User: How does this 91-residue minibinder sit on its target, a carrier domain-containing protein from Streptomyces?

Starting design: SNDEGLSPEERRLRAADRRYIARAKEHAQGLLRDLRRAFREARSRRERREVRKELRRVIKRIERYIRTFDLEGDPEMMEIYREAIDLLRAN

Target: MTAPTTAPGDLTDAVLDIVRGKFEAPQDSTATTPYEDMEFDSLVLLELAVHLSKVYGVEIGDDEILEASNVAETARLLSAKGARLAR

Co-folded model of the target and the binder:
Amino acid sequence: MTAPTTAPGDLTDAVLDIVRGKFEAPQDSTATTPYEDMEFDSLVLLELAVHLSKVYGVEIGDDEILEASNVAETARLLSAKGARLAR
Amino acid sequence: SNDEGLSPEERRLRAADRRYIARAKEHAQGLLRDLRRAFREARSRRERREVRKELRRVIKRIERYIRTFDLEGDPEMMEIYREAIDLLRAN
């Protein structure tokens, strides 16, 4: 067993729901749509960083979210930092 | 937000947000610089309308930060906000 049971896919849907809901990403956005294609500016990414840090109890920065580029990679990063769905 | 009713724990979270506020000012200044350039480069009414729509989103976020973090007393943030409003009025 080389990967944890808390797969990025599990967090991916939760993060996508947040991004499409609270942050008003386009309705057709997917987990791999780059944030730039969602018209997310640096202030949106900063607000997203604060929100995700609070929701998941981990420290994630706007620079890390920018580098991740999309929801799927952001969820992977959160999972690597210990974030979980069980709440 | 309910800043007068904040618990000590909530005040710590607000204090931690001060670094975050500094980053927000930096990002807002960069966005306004980019938007000024976009208005200067726009060649059609459609392009200008899209830039104006984007500027309105930025203004809303600045307003949200000012309310959330009680920044009416922060001269730098208020200057950034004023610049954004002036840009919208000019275009």
């Amino acid at each position: 067993m080389t990967a944890p049971t808390t797969a990025p896919g599990d967090l991916t849907d939760a993060v996508l729901d947040i991004v499409r809901g609270k942050f008003e990403a386009p309705q057709d956005s997917t987990a791999t749509t780059p944030y730039e294609d969602m018209e997310f500016d640096s202030l949106v990414l900063l607000e997203l960083a604060v929100h995700l840090s609070k929701v998941y109890g981990v420290e994630i920065g706007d620079d890390e979210i920018l580098e991740a580029s999309n929801v799927a990679e952001t969820a992977r990063l959160l999972s690597a930092k210990g974030a979980r769905l069980a709440r | 937000s309910n800043d007068e009713g904040l618990s000590p724990e909530e005040r710590r979270l607000r204090a931690a947000d001060r670094r975050y506020i500094a980053r927000a000012k930096e990002h807002a200044q960069g966005l306004l610089r980019d938007l000024r350039r976009a208005f200067r480069e726009a060649r059609s009414r459609r392009e200008r309308r899209e830039v104006r729509k984007e500027l309105r989103r930025v203004i809303k976020r600045i307003e949200r930060y000012i309310r959330t973090f009680d920044l009416e007393g922060d001269p730098e943030m208020m200057e950034i906000y004023r610049e954004a409003i002036d840009l919208l009025r000019a275009n």

Reply: It rests two helices against the target. From the first, Tyr20, Arg23, His27 and Leu31 cover a patch that includes target Leu43, Leu46, Val50 and Asp62. From the second, Arg57, Arg61, Arg64 and Tyr65 meet target Glu39, Leu43, Val44 and Glu47. All structures and binding effects here are computed predictions, not laboratory measurements.

User: What does the binder change His27→Leu do in the first round?

Reply: His27 lies against target Ser42, Leu43 and Leu46 and hydrogen-bonds to Asp62. The change is predicted to strengthen binding and gives a new running best. Leucine keeps the Ser42 and Leu46 contacts, and its nonpolar side chain may suit this leucine-rich patch well enough to outweigh the lost hydrogen bond.

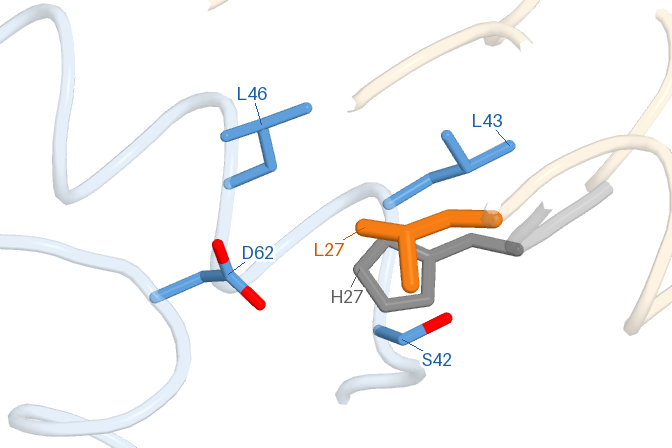
His27→Leu, with the old side chain gray, the new one orange, and target Ser42, Leu43, Leu46 and Asp62 blue. Only one of the repeated predictions is pictured each time, with dashes for its possible hydrogen bonds; the discussion ignores those that don't recur across predictions.

User: What about its neighbor, Ala28→Leu?

Reply: Ala28 only grazes target Leu43. Leucine is strongly disfavored by the calculation, so alanine stays. No reliable bound arrangement emerges, perhaps because there is little room for a larger side chain.

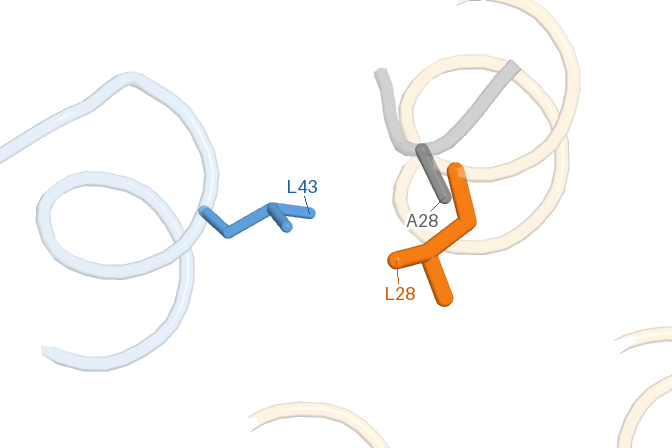
Ala28→Leu beside target Leu43.

User: And Arg23→Lys?

Reply: Arg23 leans on target Leu46 and forms a salt bridge with Asp62. Predicted binding is about the same, and the running best keeps arginine. Lysine, also long and positive, preserves both interactions, which probably explains the tie. Elsewhere, binder Lys60 gains a salt bridge to target Glu24, while binder Arg19 loses one to target Glu59.

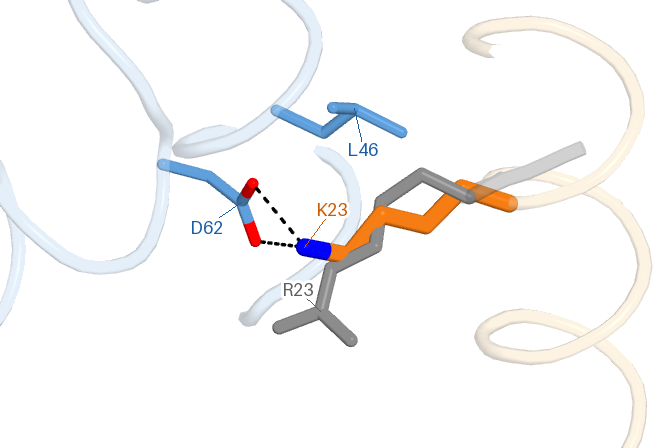
Arg23→Lys with target Leu46 and Asp62.

User: How does Leu27→Val fare?

Reply: Leu27 touches target Ser42 and Leu46. Valine is predicted to diminish binding sharply and is dropped. The model cannot place this variant with confidence. Shorter than either leucine or histidine, valine may fail to reach the target, and its branching near the backbone suits a helix less well.

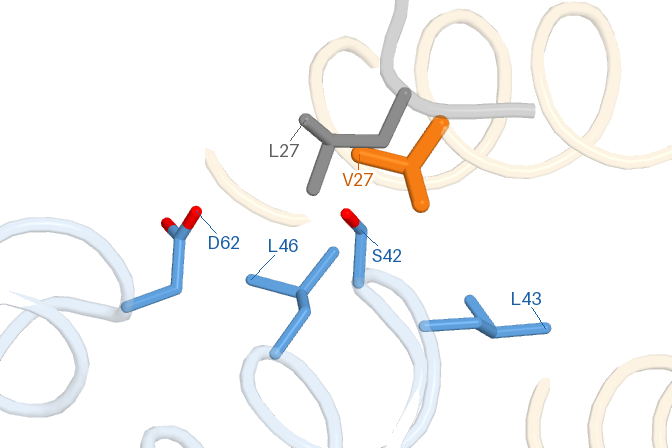
Leu27→Val near target Ser42, Leu43, Leu46 and Asp62.

User: What happens with Arg23→Val?

Reply: Arg23 spans target Leu46 and Asp62. This change is computed to be highly unfavorable and is not kept. There is no dependable complex to inspect, but a short, uncharged side chain could not maintain the salt bridge.

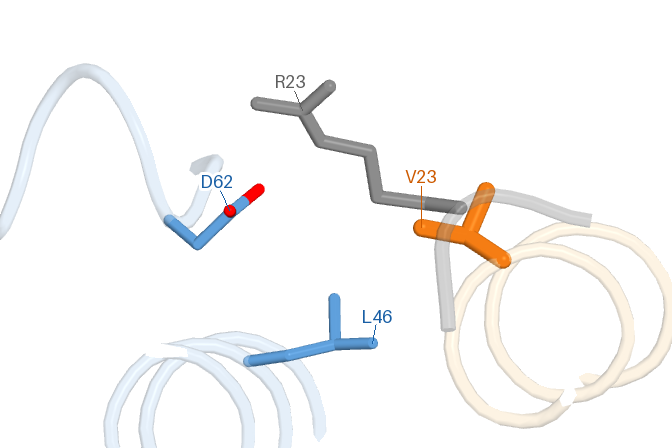
Arg23→Val alongside target Leu46 and Asp62.

User: And a polar residue there, Arg23→Asn?

Reply: The same contacts with target Leu46 and Asp62 are involved. By the model, the variant is much less likely to bind, so arginine remains. Its placement is uncertain, but the result suggests that polarity cannot substitute for reach and positive charge.

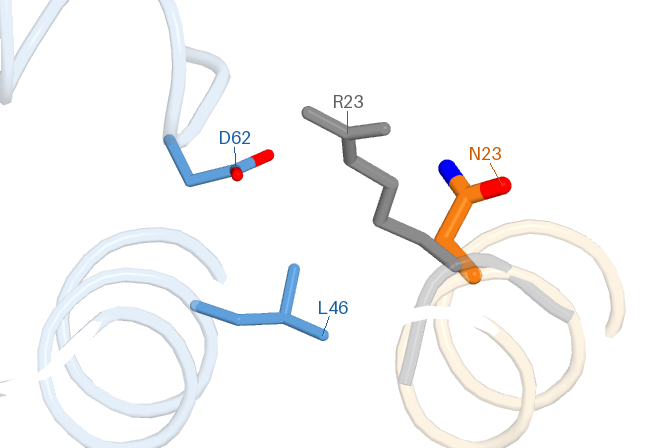
Arg23→Asn with target Leu46 and Asp62.

User: What does Arg23→Pro do?

Reply: Arg23 reaches target Leu46 and Asp62 from within the first helix. Proline is predicted to weaken binding greatly and is set aside. No clear binding mode appears. Besides removing the charge, proline lacks a backbone amide hydrogen and may distort the helix.

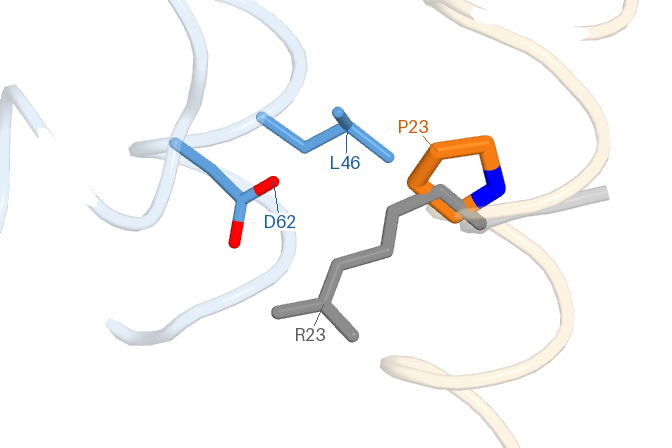
Arg23→Pro laid onto the earlier design's pose, with target Leu46 and Asp62.

User: How about Tyr20→Thr, one turn away?

Reply: In the running best, Tyr20 contacts target Leu46 and Val50 and hydrogen-bonds to Ser53 and the backbone of Ile60. Threonine is predicted to boost binding greatly, and it joins Leu27 in the running best. It retains the Leu46 and Val50 contacts without either hydrogen bond. Binder Arg57 now also rests against target Glu39, while binder Arg19 loses its salt bridge to target Glu59. These contacts do not readily explain so large a gain, though a smaller residue might let the helices settle more comfortably.

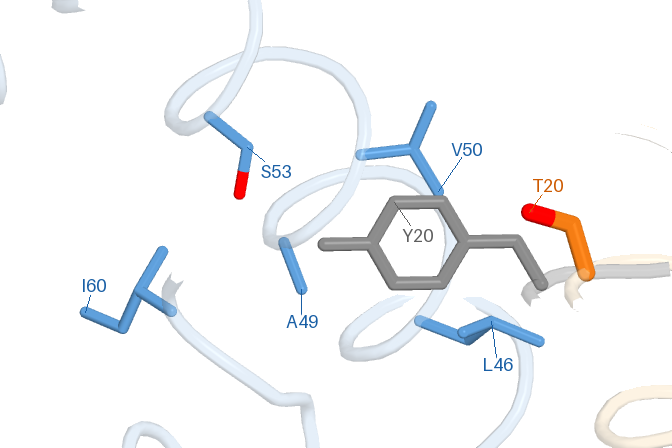
Tyr20→Thr among target Leu46, Ala49, Val50, Ser53 and Ile60.

User: On the second helix, what about Arg64→Asn together with Tyr65→Gly?

Reply: Arg64 forms a salt bridge with target Glu47. Tyr65 lies against target Leu43, Leu46 and Glu47 and hydrogen-bonds to the target backbone there. The pair is heavily disfavored by the calculation, and neither is carried forward. Both new residues merely brush Glu47, which now pairs with binder Arg61, and binder Ala28 loses its packing against target Leu43. Losing the aromatic ring, shortening residue 64 and putting flexible glycine in a helix could all contribute.

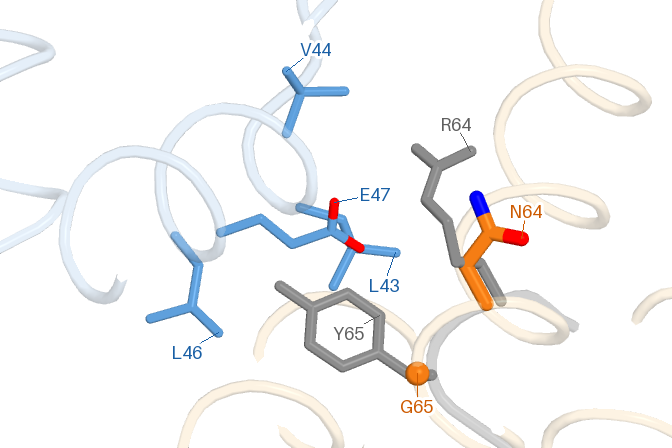
Arg64→Asn and Tyr65→Gly with target Leu43, Val44, Leu46 and Glu47.

User: What is predicted for Arg23→Glu?

Reply: Arg23 now touches both target Leu46 and Asp62, with its salt bridge intact. Glutamate is computed to be very unfavorable, leaving the running best as it is. The complex is poorly defined, plausibly because the new negative charge repels Asp62.

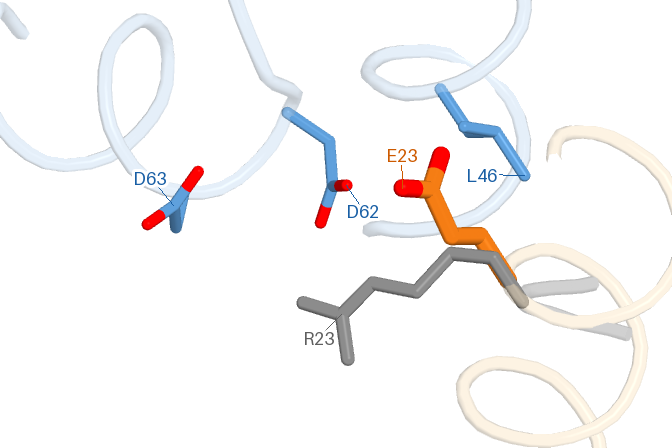
Arg23→Glu overlaid on the earlier design's pose, near target Leu46, Asp62 and Asp63.

User: And Arg61→Ile?

Reply: Arg61, on the second helix, sits against target Leu43 and Val44. The change is computed to be roughly neutral and is not adopted. Isoleucine covers the same two residues, and binder Leu27 gains contact with target Leu43. Arginine's contribution here therefore seems to come mainly from its hydrocarbon stem.

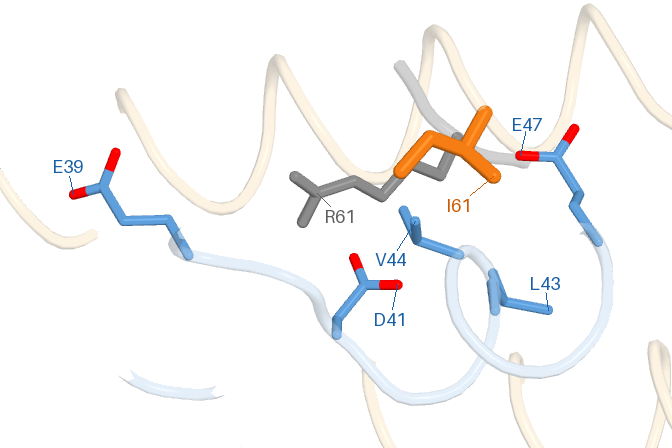
Arg61→Ile amid target Glu39, Asp41, Leu43, Val44 and Glu47.

User: How does Arg23→Leu compare with the running best?

Reply: Arginine supplies both packing against target Leu46 and charge pairing with Asp62. With leucine, the design is far less likely to bind, by the model, and the change is discarded. No trustworthy pose results, suggesting that nonpolar packing alone is insufficient here.

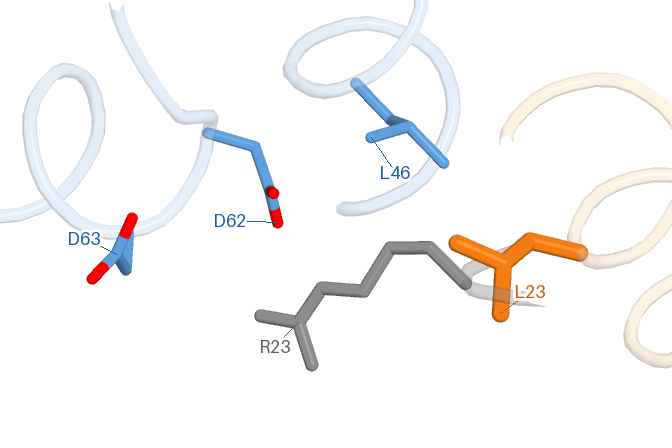
Arg23→Leu beside target Leu46, Asp62 and Asp63.

User: What about Leu27→Glu?

Reply: Leu27 covers target Ser42 and Leu46. Glutamate is predicted to weaken binding severely, so leucine is retained. The new contacts cannot be read reliably, but burying a negative charge beside target Leu46 and near Asp62 would probably be costly.

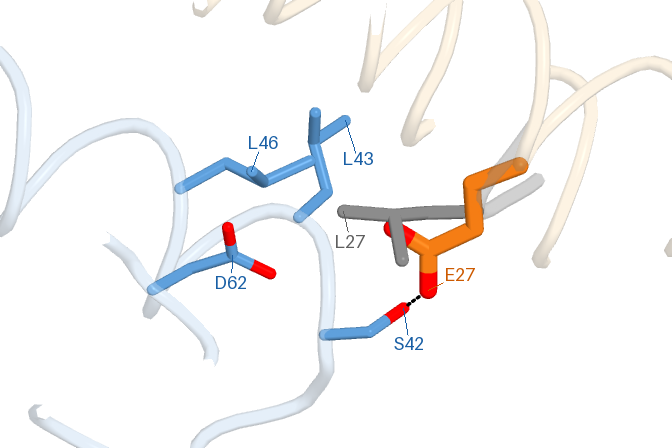
Leu27→Glu with target Ser42, Leu43, Leu46 and Asp62.

User: And Leu31→Ser, farther along the first helix?

Reply: Leu31 meets target Asp41 and Leu43. Serine is predicted to diminish binding and is not kept. It only skims target Ser42, although binder Leu27 picks up packing with target Leu43, and binder Arg64 with target Glu47. The small polar side chain likely leaves part of Leu43 uncovered.

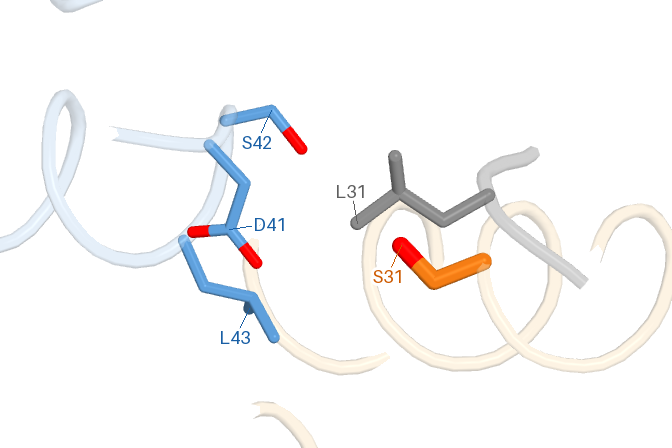
Leu31→Ser next to target Asp41, Ser42 and Leu43.

User: What comes of a round combining Ala28→Phe and Arg64→Tyr?

Reply: In the running best, Ala28 nestles against target Leu43, and Arg64 pairs with target Glu47. The calculation strongly disfavors the combination, so both are dropped. It yields no convincing complex. Crowding at position 28 would fit the earlier leucine result, but losing the positive charge at 64 may matter too.

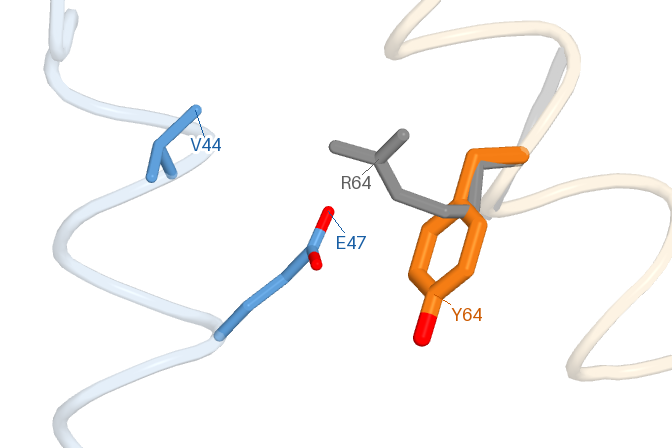
Arg64→Tyr laid onto the earlier design's pose, with target Val44 and Glu47.

User: And Lys53→Tyr with Arg61→Glu?

Reply: Lys53, on the second helix, has no consistent target contact, while Arg61 touches target Leu43 and Val44. Together the changes are computed to be highly unfavorable, and the running best stands. The binder's placement is unresolved. Glutamate might be repelled by target Glu39, Asp41 and Glu47 where neutral isoleucine is tolerated, but an effect of Tyr53 cannot be excluded.

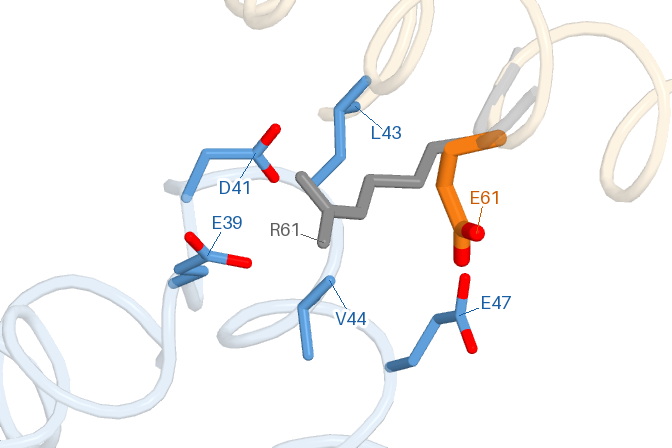
Arg61→Glu superimposed on the earlier design's pose, among target Glu39, Asp41, Leu43, Val44 and Glu47.

User: What does Arg23→Trp give?

Reply: Again the arginine being replaced engages target Leu46 and Asp62. Tryptophan is predicted to diminish binding greatly and is left out. The model finds no settled arrangement, possibly because the bulky ring fits poorly and offers Asp62 no opposite charge.

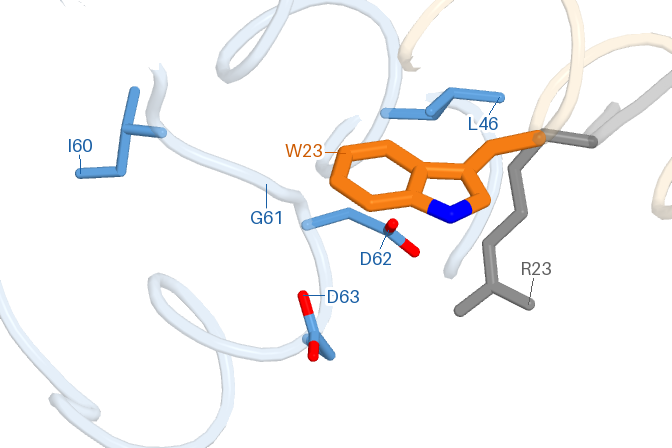
Arg23→Trp near target Leu46, Ile60, Gly61, Asp62 and Asp63.

User: How about Arg64→Lys plus Phe69→Tyr?

Reply: Arg64 makes its salt bridge to target Glu47, and Phe69, on the same helix, has no persistent contact with the target. The pair is favored by the calculation, and both enter the running best. Lys64 keeps the salt bridge and also packs against Glu47, while Tyr69 lightly touches target Val50. A closer fit at Glu47 may help, but neither change is tested alone, so neither can take the credit.

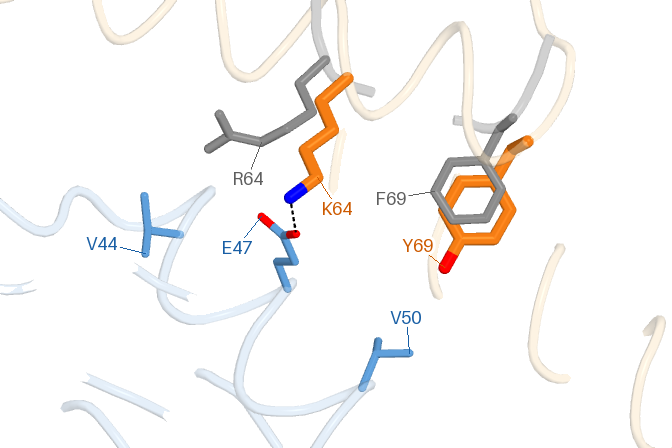
Arg64→Lys and Phe69→Tyr with target Val44, Glu47 and Val50.

User: Which design ranks highest overall?

Reply: The one carrying Tyr20→Thr, His27→Leu, Arg64→Lys and Phe69→Tyr. By the model, it is far more likely to bind than the starting design, and its interface is predicted with confidence.

Its sequence: SNDEGLSPEERRLRAADRRTIARAKELAQGLLRDLRRAFREARSRRERREVRKELRRVIKRIEKYIRTYDLEGDPEMMEIYREAIDLLRAN

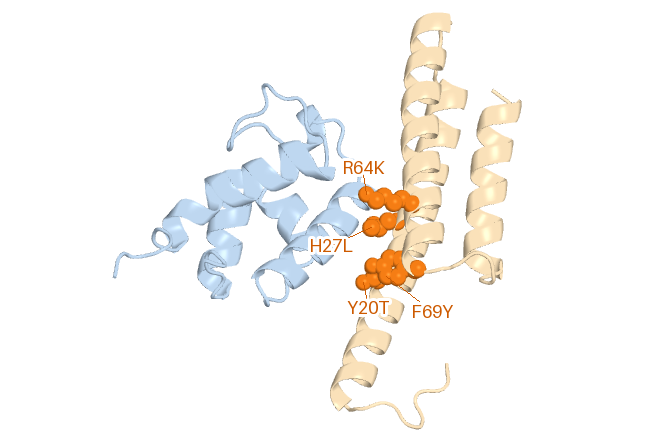
The whole final complex, with the target pale blue, the binder pale orange and the side chains that differ from the start as orange spheres.

User: So what does this target want from a binder?

Reply: The predictions favor well-fitted nonpolar cover for target Leu43, Val44, Leu46 and Val50, bordered by positive side chains that meet Glu39, Glu47 and Asp62.

On the binder's first helix, that means compact threonine rather than tyrosine at 20, leucine at 27 and 31, and small alanine at 28. Position 23 calls for length and positive charge together: of the replacements tried, only lysine matches arginine. Fit appears to matter more than hydrogen bonding at 20 and 27, since both favored changes give up hydrogen bonds.

On the second helix, the best design pairs Arg57 with target Glu39 and Lys64 with target Glu47. Arginine or isoleucine at 61 covers target Leu43 and Val44, and Tyr65 combines packing with hydrogen bonding to the target backbone. The evidence is thinner here, because 57 is never varied and 64, 65 and 69 change only in pairs.

The predictions argue against uncharged or acidic residues at 23, valine or glutamate at 27, bulk at 28 and serine at 31. More tentatively, they also disfavor glutamate at 61, removing the charge at 64 and replacing the ring at 65 with glycine.